Designing a minibinder against UreE

UreE from Sporosarcina is an accessory protein that helps deliver nickel to urease. The binding site centers on a strand running from its Ile37 to Thr42, with Tyr27 and Leu77 offering surfaces to pack against and many charged side chains nearby.

Target sequence, possibly a single domain: MIVEEVVMNVRDLDSGEFEKRHKEKVYLESAHLMKRIQRVETDHGREIGIRLKNPRDLEAGDILHMDDKNIILIDVLSDDLLVISPRTMLEMGTIAHQLGNRHLPAQFEDKDMLVQYDYLVEELLQEMDIPFKREERKVAKAFRHIGHSHD

Starting binder, 83 residues: GYTEIKYKVFFDDGRRMLAVTAEQIDPDEPNPEDYPPVSAAAQLKATDTLEDIMKKGKKIAKRLLKKVEELYEEDQEERKKSN

Predicted structure:
């Protein structure tokens, strides 16, 4: 099976329509969400060639195939994250600038900054006395490097 | 370059799962985002021992390594046509 475009995301599918169908999952590393071309095997052993025609990242919950009886969707493997919870805009600006200078990709949720675990980053946060937690979490989108993927 | 293999055992929807991923790493690649990785997941049986899981993981990894090599060769041939 070759998939050239995402059908839709499960967040946009009526729950009744989702529940009535058999689910087959593709489990991806979060870093592979940005890969437009890849081969995957589902949790049922089905081989799928992903070759997206349009440039876009995959996301957790993206439906690769849907018919009357079946849904094939993407789920993401969890990452080991630092969840950084700066107390002020000054703290957020300072840590985001420091980590940006190190070319570390980040995501932001509400008042938190998310980066993948790195012991040097953990040490920096401790030295700066910025609140953080280390936790395993699924991210819906890939961590992309700023300025390195522009061709 | 080299091929990186990652293994992960996890639970999803009451099932114990094994995920295996394979990806060609080439430090000289100017656009690594276009490198096609290969991923697979399989359900583990409740009776699987650590040894069973390792054997399953190695079998899957062998299969994925062949696919990674095929995709890498296809990409190199496409680059020659573009040059």
């Amino acid at each position: 099976m070759i998939v050239e475009e995402v059908v839709m995301n499960v967040r946009d599918l009526d729950s009744g329509e989702f529940e009535k169908r058999h689910k087959e999952k593709v489990y991806l590393e979060s870093a592979h969400l940005m890969k437009r071309i890849q081969r995957v095997e589902t949790d049922h052993g089905r081989e799928i060639g992903i070759r997206l025609k349009n440039p876009r990242d995959l996301e957790a919950g993206d439906i690769l195939h849907m018919d009357d009886k079946n849904i094939i969707l993407i789920d993401v493997l969890s990452d080991d994250l630092l969840v950084i919870s700066p107390r002020t805009m000054l703290e957020m600006g300072t840590i985001a600038h420091q980590l940006g200078n190190r070319h570390l990709p980040a995501q932001f949720e509400d008042k938190d900054m998310l980066v993948q675990y790195d012991y040097l980053v953990e040490e920096l946060l401790q030295e700066m006395d910025i609140p953080f937690k280390r936790e395993e979490r699924k991210v819906a989108k890939a961590f992309r490097h700023i300025g390195h993927s522009h061709d | 370059g080299y091929t990186e293999i990652k293994y992960k055992v996890f639970f999803d929807d009451g099932r114990r799962m094994l995920a295996v991923t394979a990806e060609q790493i080439d430090p000289d690649e100017p656009n690594p985002e276009d490198y096609p990785p290969v991923s697979a997941a399989a359900q583990l049986k409740a009776t699987d021992t650590l040894e069973d899981i390792m054997k399953k993981g190695k079998k899957i990894a062998k299969r994925l390594l062949k696919k990674v090599e095929e995709l890498y060769e296809e990409d190199q041939e496409e680059r020659k046509k573009s040059n």

All structures and binding effects here are computed predictions, not measurements. Each candidate makes two substitutions in the current lead, initially the starting binder, and is compared with it.

1. Is the p.Thr3Val, p.Pro36Val variant likely to gain or lose affinity? Probably neither. Val36, in a binder loop, keeps the proline's packing against target Ile37 and adds Gln38, while position 3 has no steady contact either way. The lead stands.

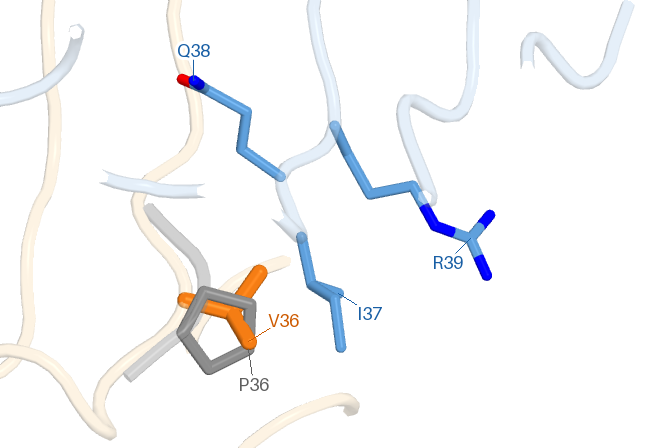
The p.Pro36Val substitution near Ile37, Gln38 and Arg39, with the old side chain gray, the new one orange and target residues blue. These views use one predicted model apiece and draw its polar contacts as dashes; the text follows the consensus of the predictions, so the two can differ.

2. Is binding enhanced by p.Lys6Glu with p.Tyr35Phe? No, it is predicted to fall sharply. Glu6 puts a negative charge beside target Glu29, and Phe35 loses the tyrosine's faint contact with target Lys35. The binder shifts, parting its Phe10 from target Tyr27 and its Asp12 from target Lys25. Charge repulsion is a plausible cause, and the pair is dropped.

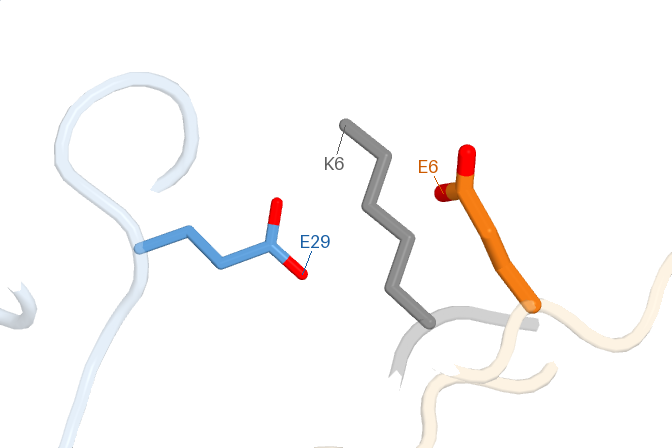
The p.Lys6Glu substitution beside target Glu29.

3. What's the verdict on p.Glu33Asp with p.Leu71Ile? No real change is predicted, so the lead stays. The shorter Asp33 only grazes target Lys35, where the glutamate made a backbone hydrogen bond. On the binder's helix, Ile71 rests against target Arg39 as leucine did.

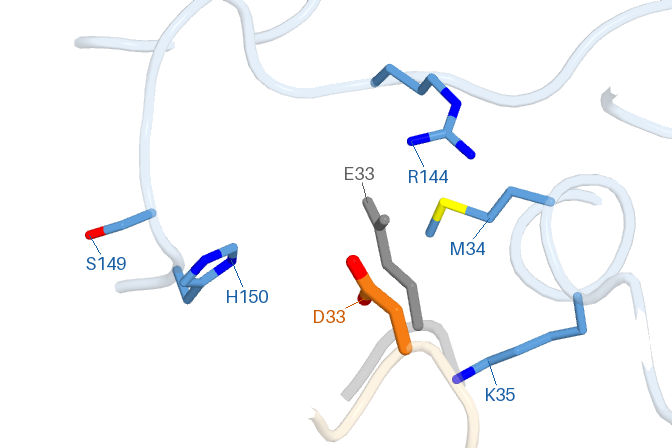
The p.Glu33Asp substitution with target Met34, Lys35 and Arg144.

4. Would p.Thr21Ser with p.Ala42Ile help or hurt? They are predicted to help. Thr21 packed against target Glu29, whereas the smaller Ser21 just brushes Glu29 and His32. Position 42 has no steady target contact before or after, though binder Met17 now settles against target Tyr27. These contacts don't clearly explain the gain. The candidate becomes the current lead.

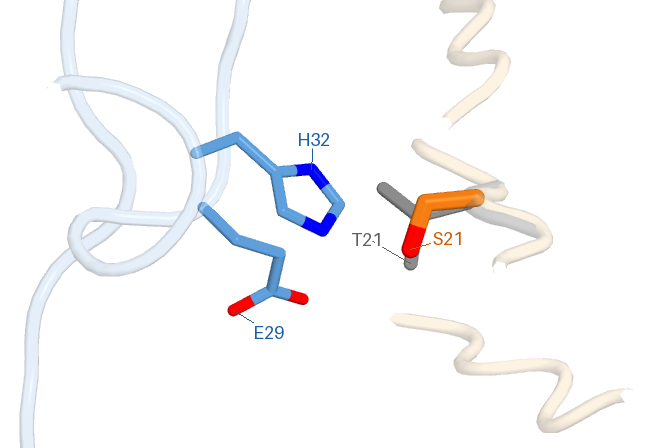
The p.Thr21Ser substitution near target Glu29 and His32.

5. Would p.Glu23Gln with p.Pro37Ala compromise the binder's hold? Unlikely; the modelled hold tightens. Gln23 trades a salt bridge with target Lys35 and a hydrogen bond to His32 for a hydrogen bond to Lys35. Ala37 gives up target Gln38 but keeps its packing on His32 and Lys35 and its backbone pairing with Arg39. Binder Glu33 gains contacts with target Met34, Arg36 and Arg144, perhaps because removing proline lets the preceding loop settle. Both substitutions carry forward into the new lead.

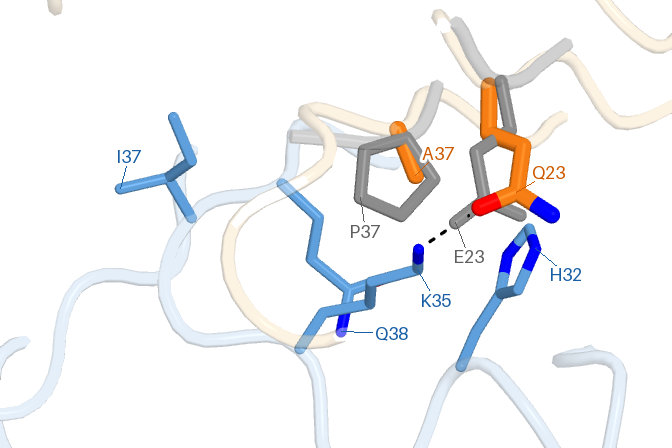
The p.Pro37Ala and p.Glu23Gln substitutions with target His32, Lys35, Ile37 and Gln38.

6. Should the p.Asp34Asn, p.Lys66Pro variant gain or lose affinity? Predicted affinity holds, and the lead is unchanged. Neutral Asn34 gives up the aspartate's salt bridge with target Arg36, suggesting that bridge is dispensable. Proline usually strains a helix, but position 66 makes no steady target contact and no cost shows.

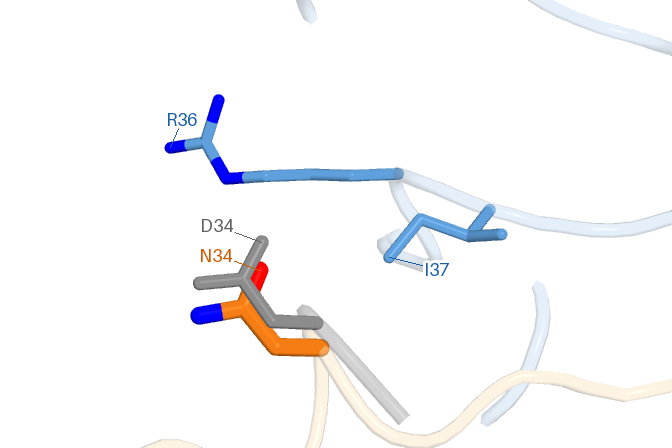
The p.Asp34Asn substitution near target Arg36 and Ile37.

7. Do p.Lys6Arg and p.Val38Met enhance binding? No, predicted binding is essentially unaltered. Arg6 stays positive and lies more closely against target Glu29. Val38 hardly reached target Arg39, while the longer Met38 packs against Arg39, Glu41 and Glu47. The added contact isn't enough to replace the lead.

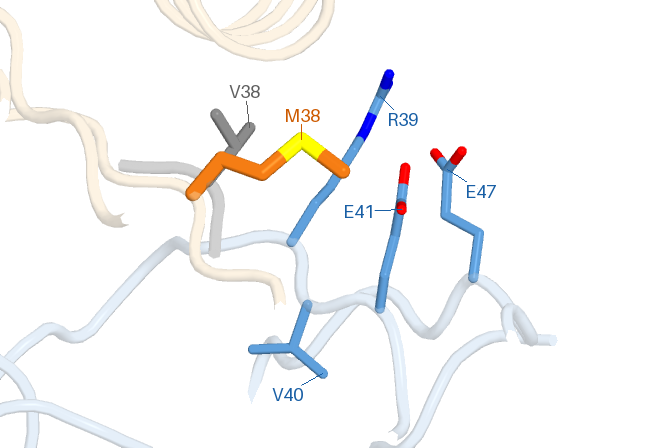
The p.Val38Met substitution with target Arg39, Val40, Glu41 and Glu47.

8. How does binding fare with p.Arg15Asn and p.Ala22Thr? The prediction is indifferent, and the lead stays. Asn15 loses the arginine's hydrogen bond to target Tyr27 and salt bridge with Asp43, so these look less important than they appear. Thr22, like alanine, only skims target His32.

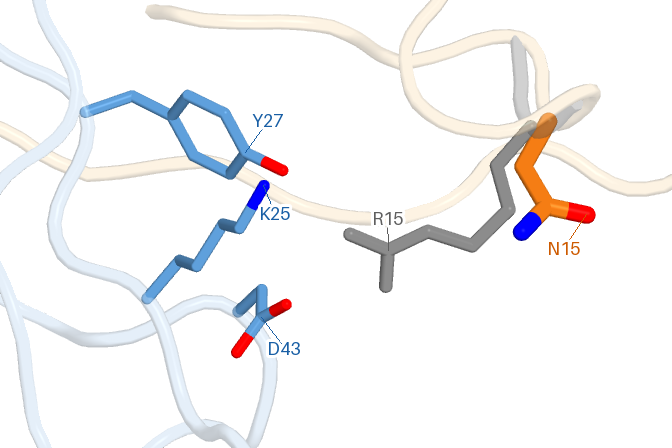
The p.Arg15Asn substitution near target Lys25, Tyr27 and Asp43.

9. Would p.Phe10Ile with p.Arg15Met help or hurt? They are expected to hurt, and are dropped. Phe10 lay against both Tyr27 and Leu77 of the target, but Ile10 reaches only Leu77. Met15 loses the arginine's polar contacts, and binder Lys8 leaves target Leu77, Ser78 and Glu136 for Glu29. Since candidate 8 tolerates losing Arg15, the missing aromatic ring is the likelier cause.

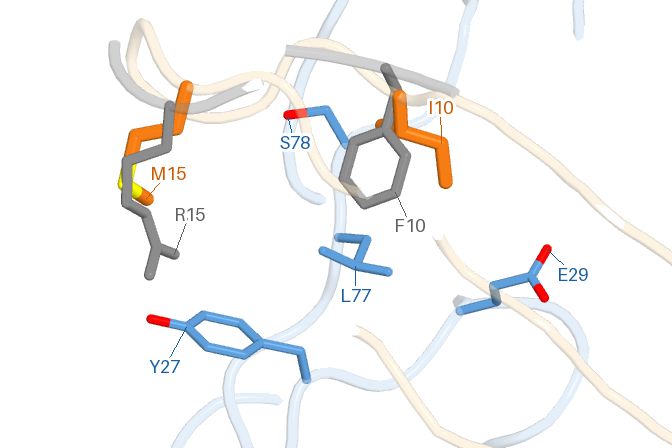
The p.Phe10Ile and p.Arg15Met substitutions with target Tyr27, Glu29, Leu77 and Ser78, the old binder laid onto the new pose.

10. Would p.Phe10Leu with p.Leu71Tyr loosen the hold? Yes, severely in the prediction. Leu10 also keeps target Leu77 but misses Tyr27, and binder Lys8 again turns to target Glu29. Leu71 packed against target Ile37, Gln38 and Arg39, and the bulkier Tyr71 loses Ile37. Either substitution could contribute, and neither is kept.

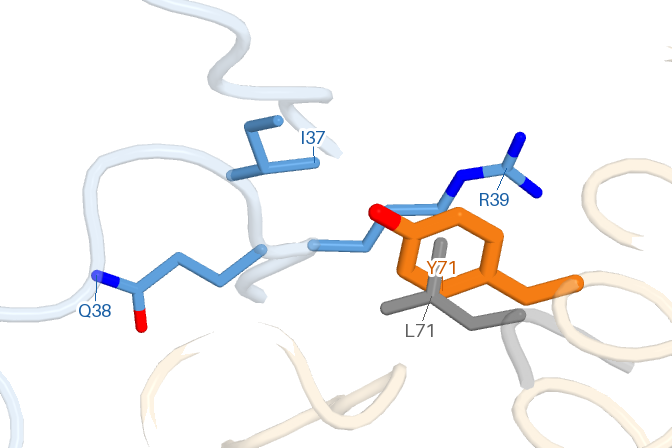
The p.Leu71Tyr substitution beside target Ile37, Gln38 and Arg39.

11. Is the p.Ser21Arg, p.Leu71Asp variant likely to gain or lose affinity? Likely neither. Arg21 goes beyond serine's light touch, forming a salt bridge with target Glu29 and packing on Leu77. Asp71 exchanges leucine's packing for a salt bridge with target Arg39. Both charges suit their neighbors, but the binder's loop loses its bonds to target Arg36, possibly offsetting them. The lead stands.

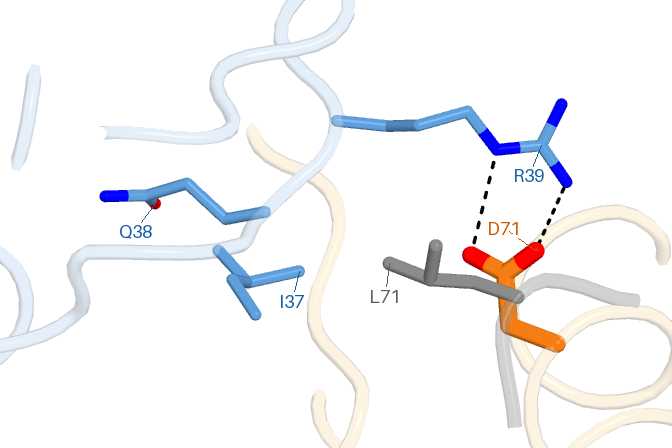
The p.Leu71Asp substitution beside target Ile37, Gln38 and Arg39.

12. Is binding enhanced by p.Ala40Tyr with p.Leu71Tyr? No, it is predicted to be greatly diminished, and the pair is dropped. Tyr40 packs on target Glu41 just as alanine did, while Tyr71 retains only Arg39. Binder Asp75 also loses target Arg36 and Ile37. Two large rings may crowd the helix away from the target's strand.

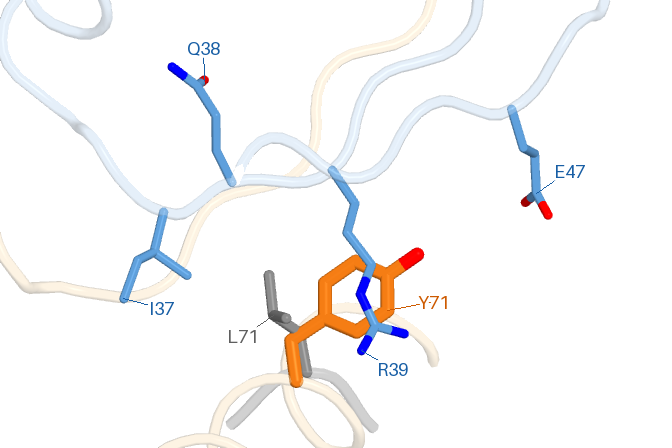
The p.Leu71Tyr substitution with target Ile37, Gln38, Arg39 and Glu47.

13. What's the verdict on p.Ala37Thr with p.Val38Gln? Unfavorable: weaker predicted binding. Thr37 keeps alanine's contacts and adds backbone pairing with target Ile37, and Gln38 packs more closely on target Arg39 than valine did. Binder Gln23 loses its hydrogen bond to target Lys35, but otherwise the contacts offer little explanation. Neither substitution is kept.

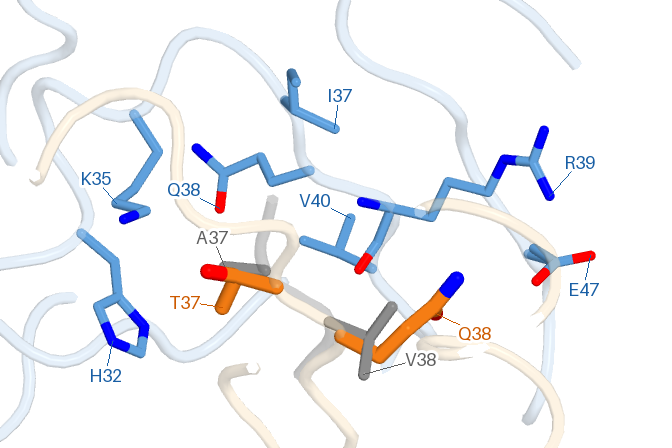
The p.Ala37Thr and p.Val38Gln substitutions with target His32, Lys35, Ile37, Gln38 and Arg39.

14. Would p.Gln23Glu with p.Ala41Ser help or hurt? Neither, by the prediction, so the lead stays. Glu23 restores the salt bridge with target Lys35, and the small Ser41 sits against target Tyr27 as alanine did. This hints that candidate 5 owes more to Ala37, though no variant tests that alone.

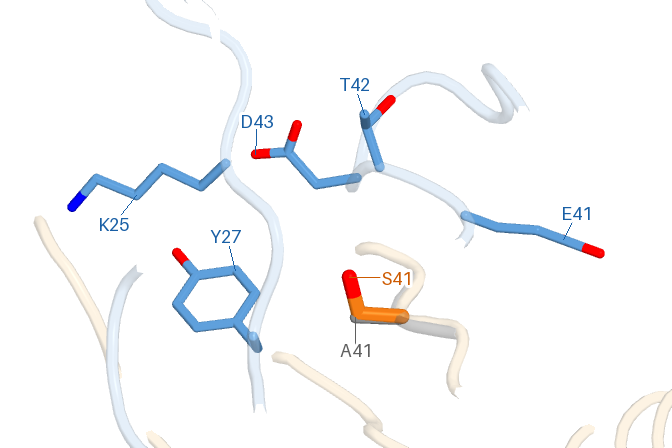
The p.Ala41Ser substitution with target Lys25, Tyr27, Glu41, Thr42 and Asp43.

15. Would p.Met17Phe with p.Ala37Glu compromise the hold? Yes, a large loss is predicted. Phe17 presses on target Tyr27, which methionine only brushed, and Glu37 adds a hydrogen bond to target His32 and a salt bridge with Lys35. Yet binder Lys8 loses target Leu77, Glu136 and the Ser78 side chain. The larger residues may unseat the binder, and both are dropped.

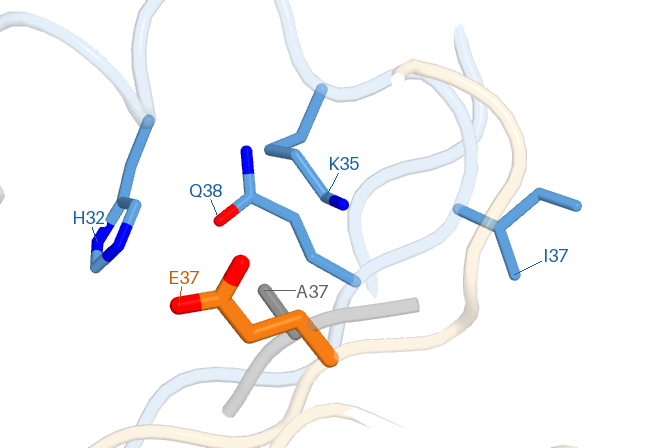
The p.Ala37Glu substitution among target His32, Lys35, Ile37 and Gln38.

16. Should the p.Ala37Val, p.Leu64Phe variant gain or lose affinity? It probably holds steady. Val37 keeps alanine's contacts, adding packing on target Gln38 and backbone pairing with Ile37. Phe64 leans on target Glu41, which leucine hardly reached, while binder Ala19 slips off target Leu77. A compact nonpolar residue seems acceptable at 37, but the lead is unchanged.

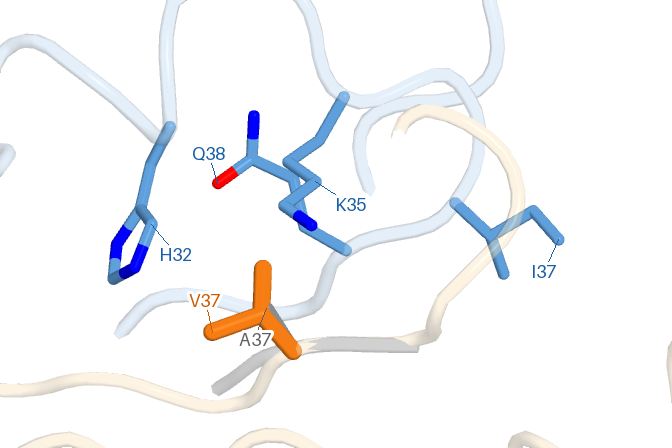
The p.Ala37Val substitution among target His32, Lys35, Ile37 and Gln38.

17. Do p.Phe10Lys and p.Val38Trp enhance binding? No, predicted binding drops steeply, and the pair is dropped. Lys10 keeps target Leu77 and forms a salt bridge with Asp79, but loses Tyr27. The bulky Trp38 packs on target Arg39 and Glu47. Binder Lys8 and Asp12 lose salt bridges with target Glu136 and Lys25, respectively. The missing phenylalanine is again a suspect, though tryptophan may share the blame.

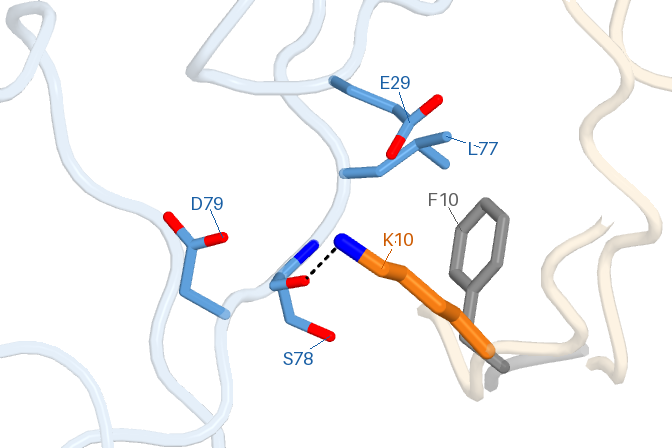
The p.Phe10Lys substitution with target Glu29, Leu77, Ser78 and Asp79, the old binder laid onto the new pose.

The best design is candidate 5, carrying p.Thr21Ser, p.Glu23Gln, p.Pro37Ala and p.Ala42Ile. It is predicted to bind better than the starting binder, with a confidently modelled interface.

Final sequence: GYTEIKYKVFFDDGRRMLAVSAQQIDPDEPNPEDYPAVSAAIQLKATDTLEDIMKKGKKIAKRLLKKVEELYEEDQEERKKSN

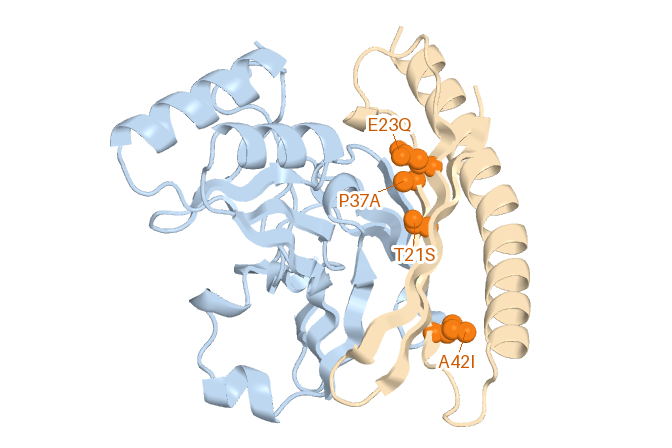
The final complex, with the target pale blue, the binder pale orange and side chains that differ from the start as orange spheres.

So what does UreE want? The predictions favor a binder strand whose residues 37 and 39 pair backbone to backbone with target Arg39 and Glu41. They favor a small nonpolar side chain at binder position 37, alanine or valine, and small residues at 40 and 41. Phenylalanine at 10 spans target Tyr27 and Leu77, and every candidate replacing it fares worse, although always alongside a second substitution.

Around this core, the favored design matches charges: binder Lys8 with target Glu136, Asp12 with Lys25, and Arg63 and Lys67 with Glu41. Binder position 71 accepts leucine, isoleucine or aspartate beside target Arg39, while the salt bridges from binder Arg15 and Asp34 appear optional.

With the caveat that substitutions come in pairs, the predictions argue against an acid at binder position 6, threonine or glutamate at 37, glutamine or tryptophan at 38, and tyrosine at 40 or 71. They favor preserving the overall fit over adding contacts with larger side chains.